# Fitting a nanobody to the pocket of FKBP1B

How does a binder cover a greasy hollow while satisfying the charged and polar groups around it? That is the problem posed by the peptidyl-prolyl cis-trans isomerase FKBP1B, whose pocket is lined with aromatic and aliphatic side chains and edged with both acids and bases.

Target sequence: MGVEIETISPGDGRTFPKKGQICVVHYTGMLQNGKKFDSSRDRNKPFKFRIGKQEVIKGFEEGTAQMSLGQRAKLTCTPDVAYGATGHPGVIPPNATLIFDVELLSLE

Starting nanobody: QLQLVESGGGLVQAGGSMRLSCAASGTIGGYLMGWHRQAPGKQRELVAKILDGPTYYDDSVKGRFTISRDNTKNTVYLQMNSLKVEDTAVYYCAAVILLRTFLAYWGQGTQVTVSS

In silico complex, binder last:
Amino acid sequence: MGVEIETISPGDGRTFPKKGQICVVHYTGMLQNGKKFDSSRDRNKPFKFRIGKQEVIKGFEEGTAQMSLGQRAKLTCTPDVAYGATGHPGVIPPNATLIFDVELLSLE
Amino acid sequence: QLQLVESGGGLVQAGGSMRLSCAASGTIGGYLMGWHRQAPGKQRELVAKILDGPTYYDDSVKGRFTISRDNTKNTVYLQMNSLKVEDTAVYYCAAVILLRTFLAYWGQGTQVTVSS
Repeated sequence: MGVEIETISPGDGRTFPKKGQICVVHYTGMLQNGKKFDSSRDRNKPFKFRIGKQEVIKGFEEGTAQMSLGQRAKLTCTPDVAYGATGHPGVIPPNATLIFDVELLSLE
Repeated sequence: QLQLVESGGGLVQAGGSMRLSCAASGTIGGYLMGWHRQAPGKQRELVAKILDGPTYYDDSVKGRFTISRDNTKNTVYLQMNSLKVEDTAVYYCAAVILLRTFLAYWGQGTQVTVSS
């Protein structure tokens, strides 16, 4: 509920993020029409966040927590686990479902 | 850590034009870049923002201000035309990673004063 996960490339199937660990990812965030709104690949720098600490939108955190090391997956986040009815004016419309292409590169 | 430095502010007569620049210490590609302003006694408010190509403007500046970016120079610009006394404020450059909306890098600000 809230986030759906679709494997693009499998991970090791054994090593999953634990609360408090730093996830190192590459991601591309898109609207349902394919329009990109955020990408660590465009910054040429892996993105890091500490899982279980609400540092990112809920759907991204919940989806990444279900990925194993090395996995690349498509996360589909409904508005209730993303930016909700407010959105982010000019970038994320109200009640938008978001799609993330996420690759779990390492855990620290 | 991305550092941002604004420049180009100063004193200008109403009806005039001014161009602000925001120089970044590193790559700005992939950031949502923006200009905000804070007038005396008021809260900081969004003026304009720009992603890869799409732009967004506050209604108070639409048609008068233009935001642009040059990723090869890691610089963001705000062209301000038809300036009004109510545009007087400290203007701040910001860089945002949208996924982590609580984290933004801010410049020190540059004063813009519009005289009648």

All structures and binding effects here come from a predictive model, not from measurement. Each candidate is built on and compared with the current lead, the best design so far. Numbering is sequential along each chain, and residues belong to the binder unless marked as the target's.

## L99→F

Problem: L99 in CDR3 nestles among target Y27, F47, V56, I57, F60 and F100. Does phenylalanine improve binding?

Solution: No, predicted binding is worse, and the starting design stays. The model cannot place this candidate reliably, but the rigid ring is probably too bulky for the space leucine fills.

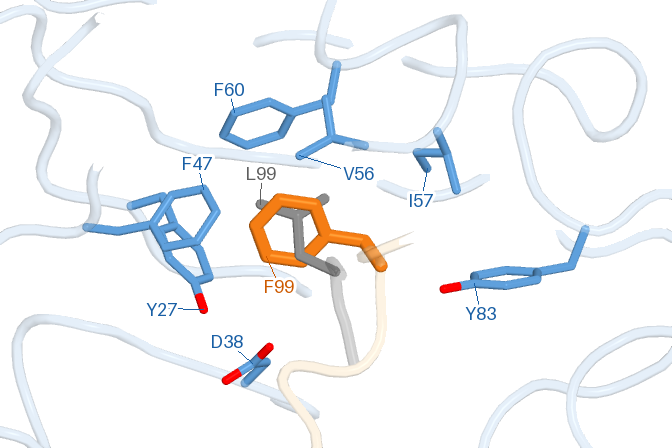
L99→F is shown with target Y27, F47, V56, I57 and F60, the old side chain in gray, the new in orange and the target's residues in blue. Here and below, any dashes link polar atoms that lie close in one sampled model; some don't hold up in repeat predictions, and the text doesn't count them.

## L98→N

Problem: L98 in CDR3 rests against target F37, H88 and V91, and its backbone hydrogen-bonds to target D38 and Y83. Could asparagine boost affinity?

Solution: No, predicted affinity falls sharply, and leucine stays. No dependable binding geometry emerges. A polar amide is presumably a poor partner for this largely nonpolar patch.

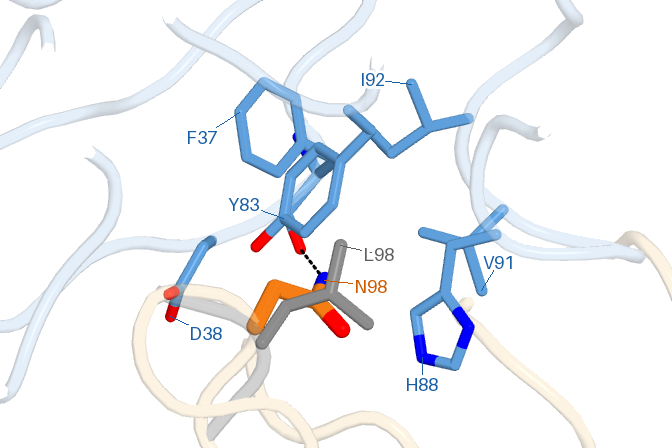
L98→N is shown with target F37, D38, Y83, H88 and V91.

## G29→S

Problem: G29 in CDR1 only grazes target D42 and R43. Should we worry that serine might wreck binding?

Solution: No, it is expected to enhance binding, and this candidate becomes the current lead. S29 remains at the fringe, while T101 gains a contact with target I57. Serine may restrict a flexible loop, though its own contacts do not explain the gain.

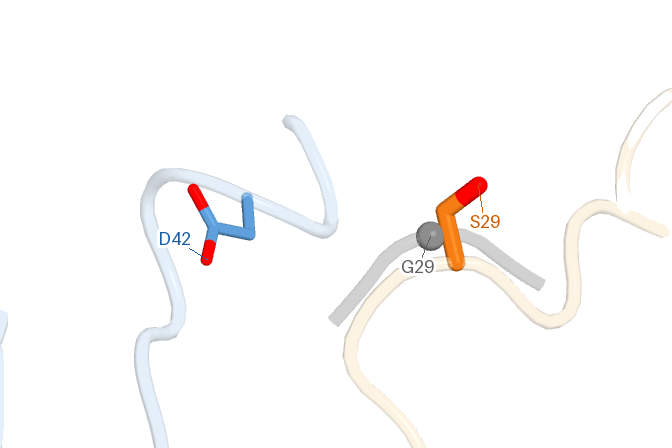
G29→S is shown beside target D42.

## Y56→F and L98→Y

Problem: Y56 in CDR2 lies on target P89 and G90, while L98 now touches target F37, D38, H88 and V91. Do phenylalanine at 56 and tyrosine at 98 tend to improve or spoil binding?

Solution: They spoil predicted binding badly, leaving the complex uncertain, and neither is kept. Tyrosine may crowd the leucine site, but its effect cannot be separated from the loss of the hydroxyl at 56.

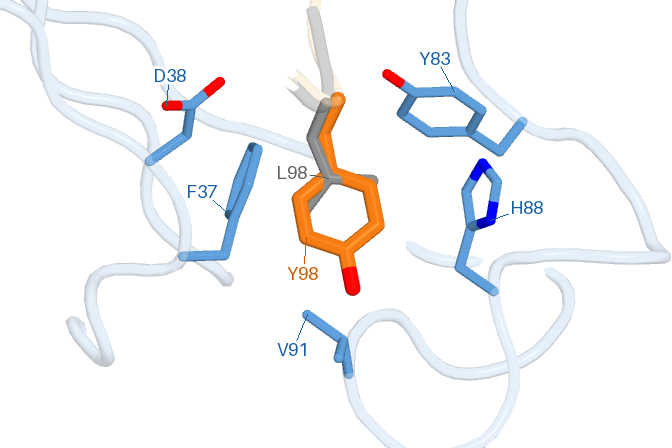
L98→Y is shown with target F37, D38, Y83, H88 and V91.

## L98→D

Problem: L98 sits against both the ring of target F37 and the acidic target D38. Does aspartate improve binding?

Solution: No, computed binding is far worse, with no trustworthy placement, so the current lead stands. Burying a carboxylate beside another acid is probably costly, and aspartate, like asparagine, gives up leucine's nonpolar surface.

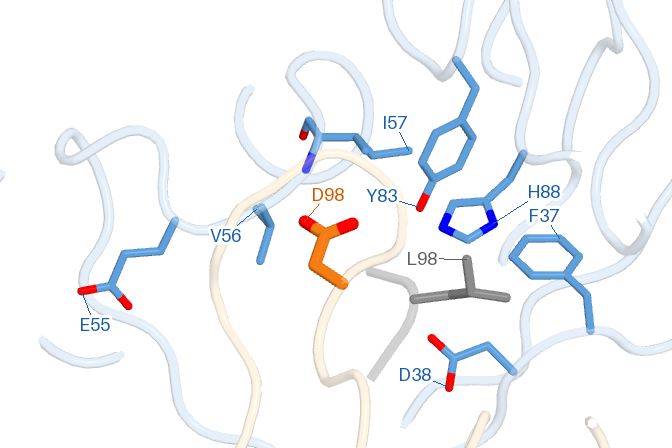
L98→D is overlaid on the earlier design's pose, with target F37, D38, Y83 and H88.

## L98→K and T101→P

Problem: L98 covers the patch around target F37. T101 in CDR3 hydrogen-bonds to the backbone of target Q54 and E55 and touches target V56 and I57. Could lysine at 98 with proline at 101 boost affinity?

Solution: No, modelled affinity drops steeply, and the pair is set aside. The model finds no convincing arrangement. A charge at 98 is a plausible cause, though this candidate alone cannot apportion blame.

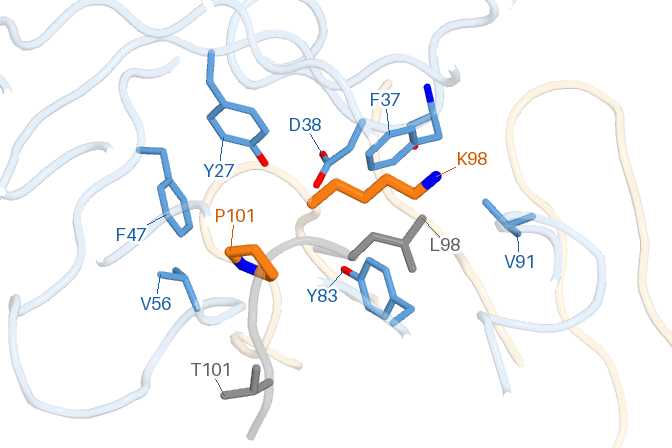
L98→K and T101→P are overlaid on the earlier design's pose, with target F37, D38, V56 and Y83.

## T101→P

Problem: T101 holds the backbone of target Q54 and E55, and proline has neither a hydroxyl nor a backbone NH. Should we fear this substitution on its own?

Solution: No, predicted binding is about level, and the current lead is unchanged. P101 touches target I57 and Y83, and L98 also settles against that tyrosine, while G30, K49 and L51 each lose a contact. New packing may offset the lost hydrogen bonds. This points to lysine as the likely culprit in the previous pair.

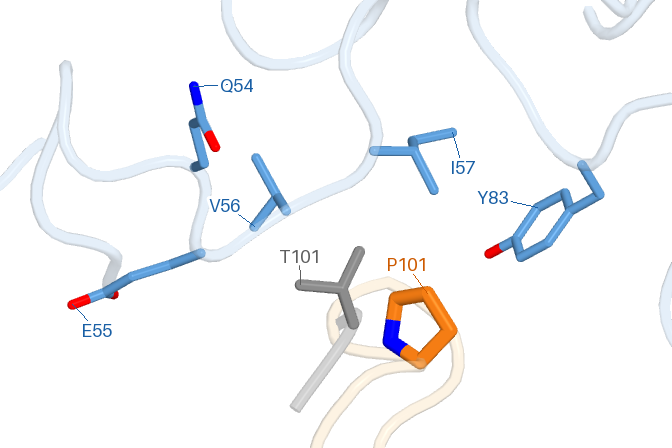
T101→P is shown with target Q54, E55, V56, I57 and Y83.

## L99→K and R100→D

Problem: L99 fills the pocket. Its neighbor R100 leans on target F47, hydrogen-bonds to the backbone of target K48 and forms a salt bridge with target E55. Do lysine at 99 and aspartate at 100 help or spoil binding?

Solution: They are predicted to spoil it severely, and both are dropped. No reliable complex is available to inspect. Burying lysine and placing an acid near target E55 could each contribute.

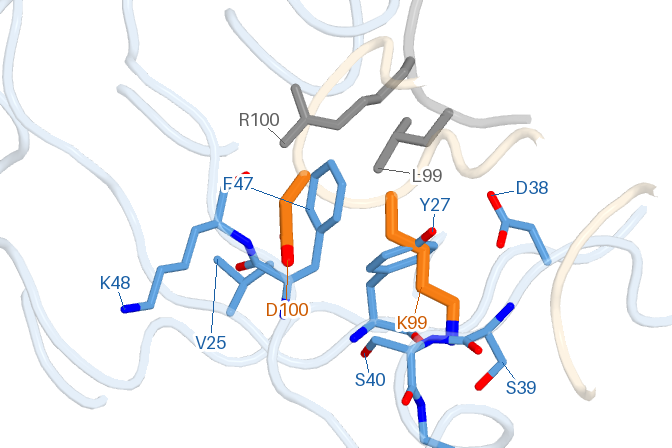
L99→K and R100→D are overlaid on the earlier design's pose, with target Y27, D38, F47 and K48.

## T101→P and A104→K

Problem: T101 lies along target Q54 to I57, whereas A104, also in CDR3, has no lasting target contact. Does proline at 101 with lysine at 104 improve binding?

Solution: Yes, predicted binding improves, and both join S29 in the current lead. P101 again meets target I57 and Y83. D52 gains a salt bridge with target R43 but also nears the like-charged target D38. G30 and I97 let go of target R43, and L51 leaves target F37.

Since proline alone is neutral, lysine appears to help, at least alongside it. K104 makes no persistent contact, so its effect may be indirect.

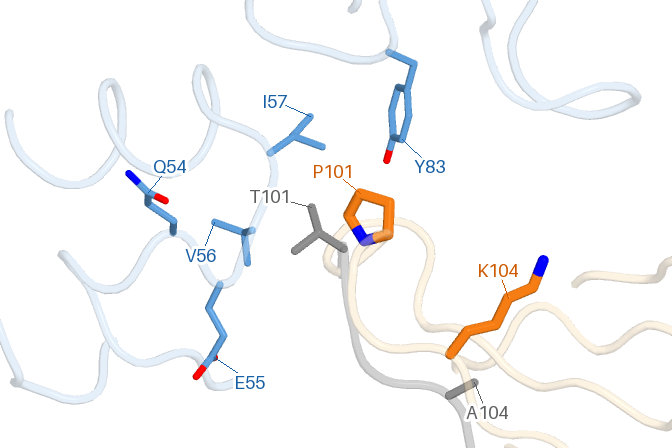
The candidate carrying T101→P and A104→K is shown near target Q54, E55, V56, I57 and Y83.

## P54→S

Problem: P54 in CDR2 has no consistent contact with the target. Could serine boost affinity?

Solution: Yes, computed affinity rises, and S54 enters the current lead. It also lacks a steady partner, so contacts do not explain the result. Removing proline's backbone constraint may let CDR2 settle more comfortably.

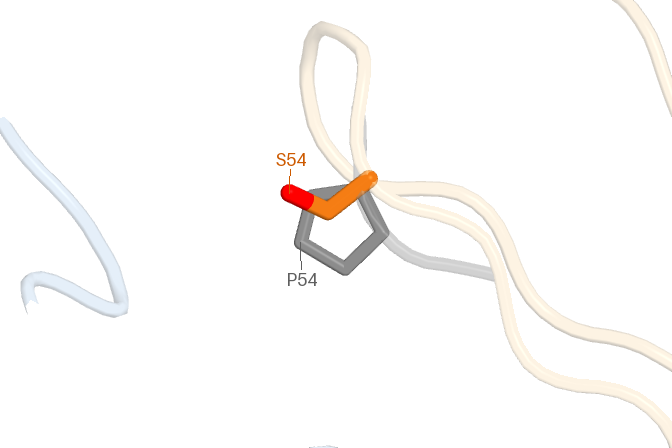
P54→S is shown with no target residue near enough to draw.

## L51→I

Problem: L51 in CDR2 now rests on target D38. Should we worry about swapping it for its isomer, isoleucine?

Solution: Yes, binding is predicted to worsen greatly, so leucine stays. I51 touches target V91 instead, and the bridge between D52 and target R43 disappears. Branching closer to the backbone may shift the loop and pull its neighbor out of position.

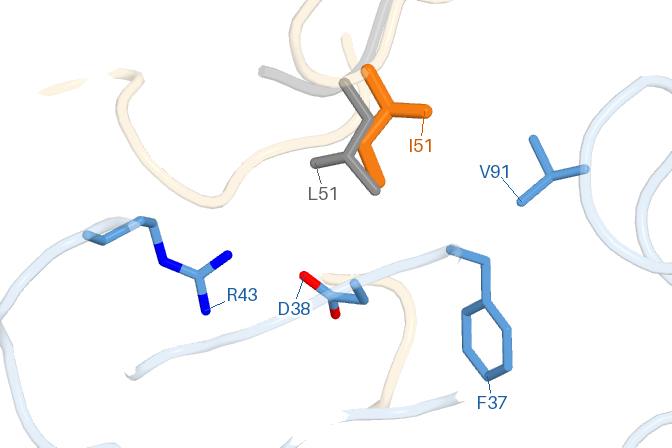
L51→I is shown with target F37, D38, R43 and V91.

## R100→Y

Problem: R100 engages target F47, K48 and E55. Does tyrosine tend to improve or spoil binding?

Solution: It spoils modelled binding by a wide margin and is discarded. The binding geometry becomes uncertain. A ring might still lie against target F47, but it cannot form a salt bridge, which probably matters here.

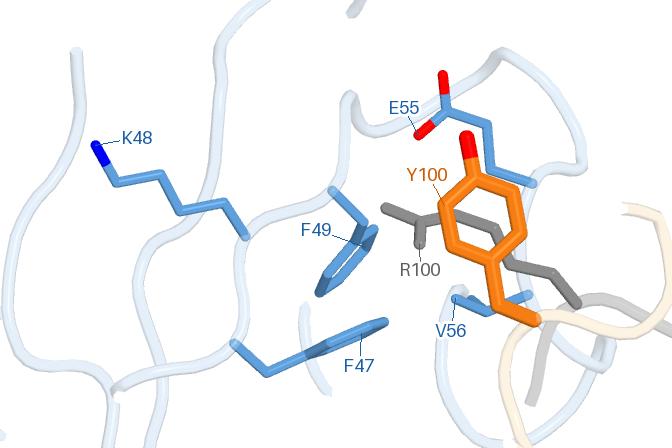
R100→Y is shown with target F47, K48, F49, E55 and V56.

## D52→S

Problem: D52 in CDR2 is attracted to target R43 but close to the negative charge of target D38. Does neutral serine improve binding?

Solution: No, predicted binding is worse, and aspartate stays. S52 has no stable target contact, although L98 picks up target I92. The lost salt bridge seems to outweigh any relief from repulsion.

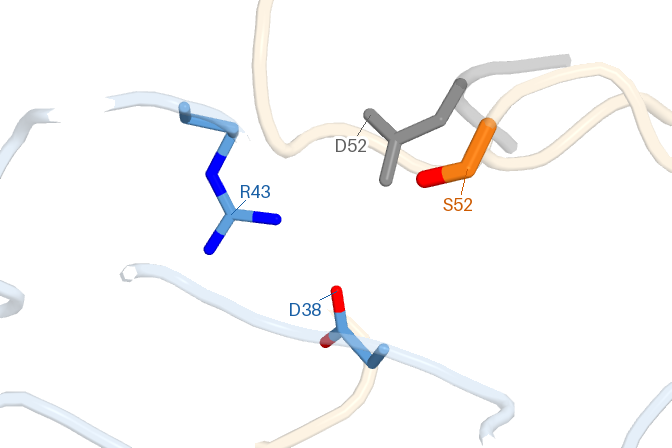
D52→S is shown with target D38 and R43.

## L51→R

Problem: L51 touches the acidic target D38. Could a positively charged arginine boost affinity?

Solution: No, expected affinity is much lower, with no credible placement, and the current lead holds. Arginine may be too long, or be repelled by target R43. Together with isoleucine, it suggests that this position depends on leucine's shape.

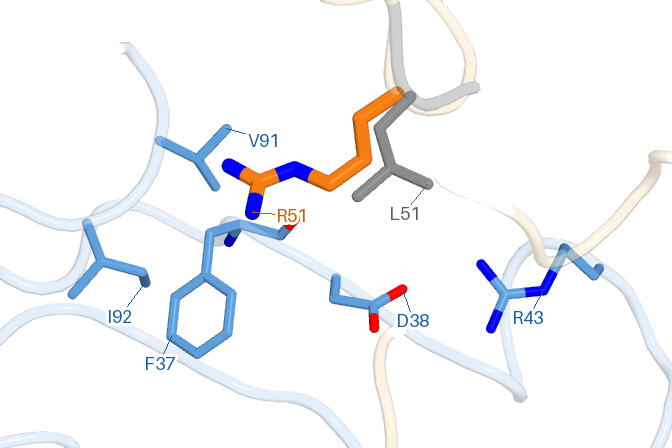
L51→R is overlaid on the earlier design's pose, with target F37, D38, R43 and V91.

## P101→M

Problem: P101 sits against target I57 and Y83. Is there reason to worry about methionine?

Solution: Yes, predicted binding is far worse, and proline stays. M101 touches target V56 and I57 and restores the backbone hydrogen bond with target E55. G30 and Y31 contact target R43, D52 loses its bridge to that residue, and L51 moves from target D38 to target F37. Since compact threonine and proline perform alike in an earlier background, methionine's length may be what unsettles the fit.

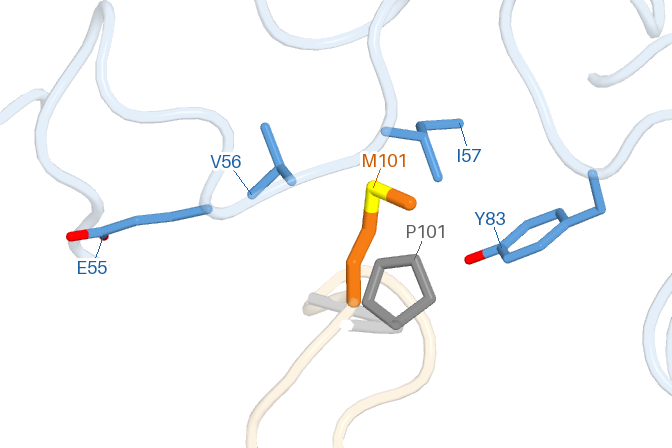
P101→M is shown with target E55, V56, I57 and Y83.

## R100→G

Problem: R100 lies across target F47, with polar links to target K48 and E55. Does glycine tend to improve or spoil binding?

Solution: It is predicted to spoil it heavily, and arginine stays. The model cannot settle on a complex. As with tyrosine, the missing charge is a likely cause, and glycine also removes the side chain's packing surface.

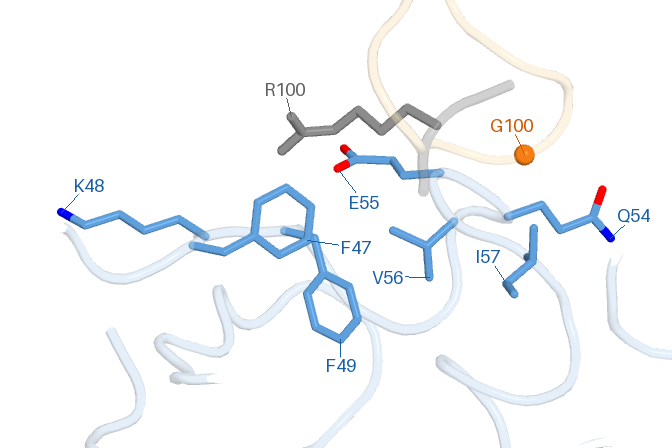
R100→G is overlaid on the earlier design's pose, with target F47, K48, Q54 and E55.

## The resulting design

The best design overall carries G29→S, P54→S, T101→P and A104→K. Its predicted binding is far better than that of the start, and its interface is modelled with confidence.

Final nanobody: QLQLVESGGGLVQAGGSMRLSCAASGTISGYLMGWHRQAPGKQRELVAKILDGSTYYDDSVKGRFTISRDNTKNTVYLQMNSLKVEDTAVYYCAAVILLRPFLKYWGQGTQVTVSS

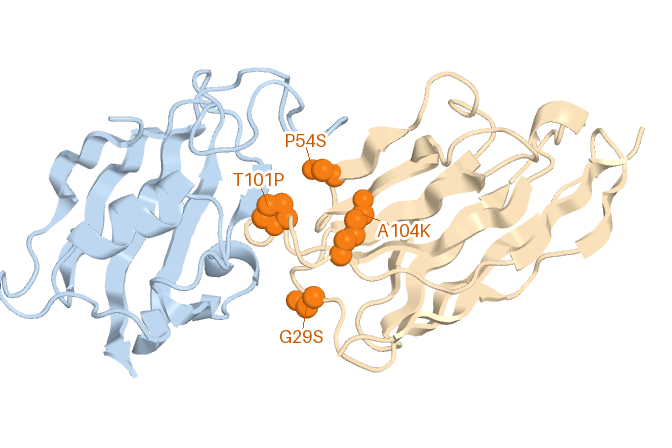
The final complex shows the target in pale blue and the binder in pale orange, with side chains that differ from the start as orange spheres.

## What FKBP1B wants from a binder

The predictions favor a CDR3 anchored by medium-sized aliphatic side chains: L99 in the aromatic pocket, and L98 against target F37, Y83 and H88. Beside them, they favor arginine at 100, which combines packing on target F47 with a salt bridge to target E55, and a compact residue at 101 against target I57.

At the rim, they favor leucine at 51 and an acid at 52 to pair with target R43. K49 and Y56 contact the target's H88 to G90 loop, though neither is tested alone. Serines at 29 and 54, and lysine at 104 alongside P101, improve predicted binding with little or no direct contact.

The predictions argue against polar or charged residues at 98, a larger ring at 99, tyrosine or glycine at 100, methionine at 101, and isoleucine or arginine at 51.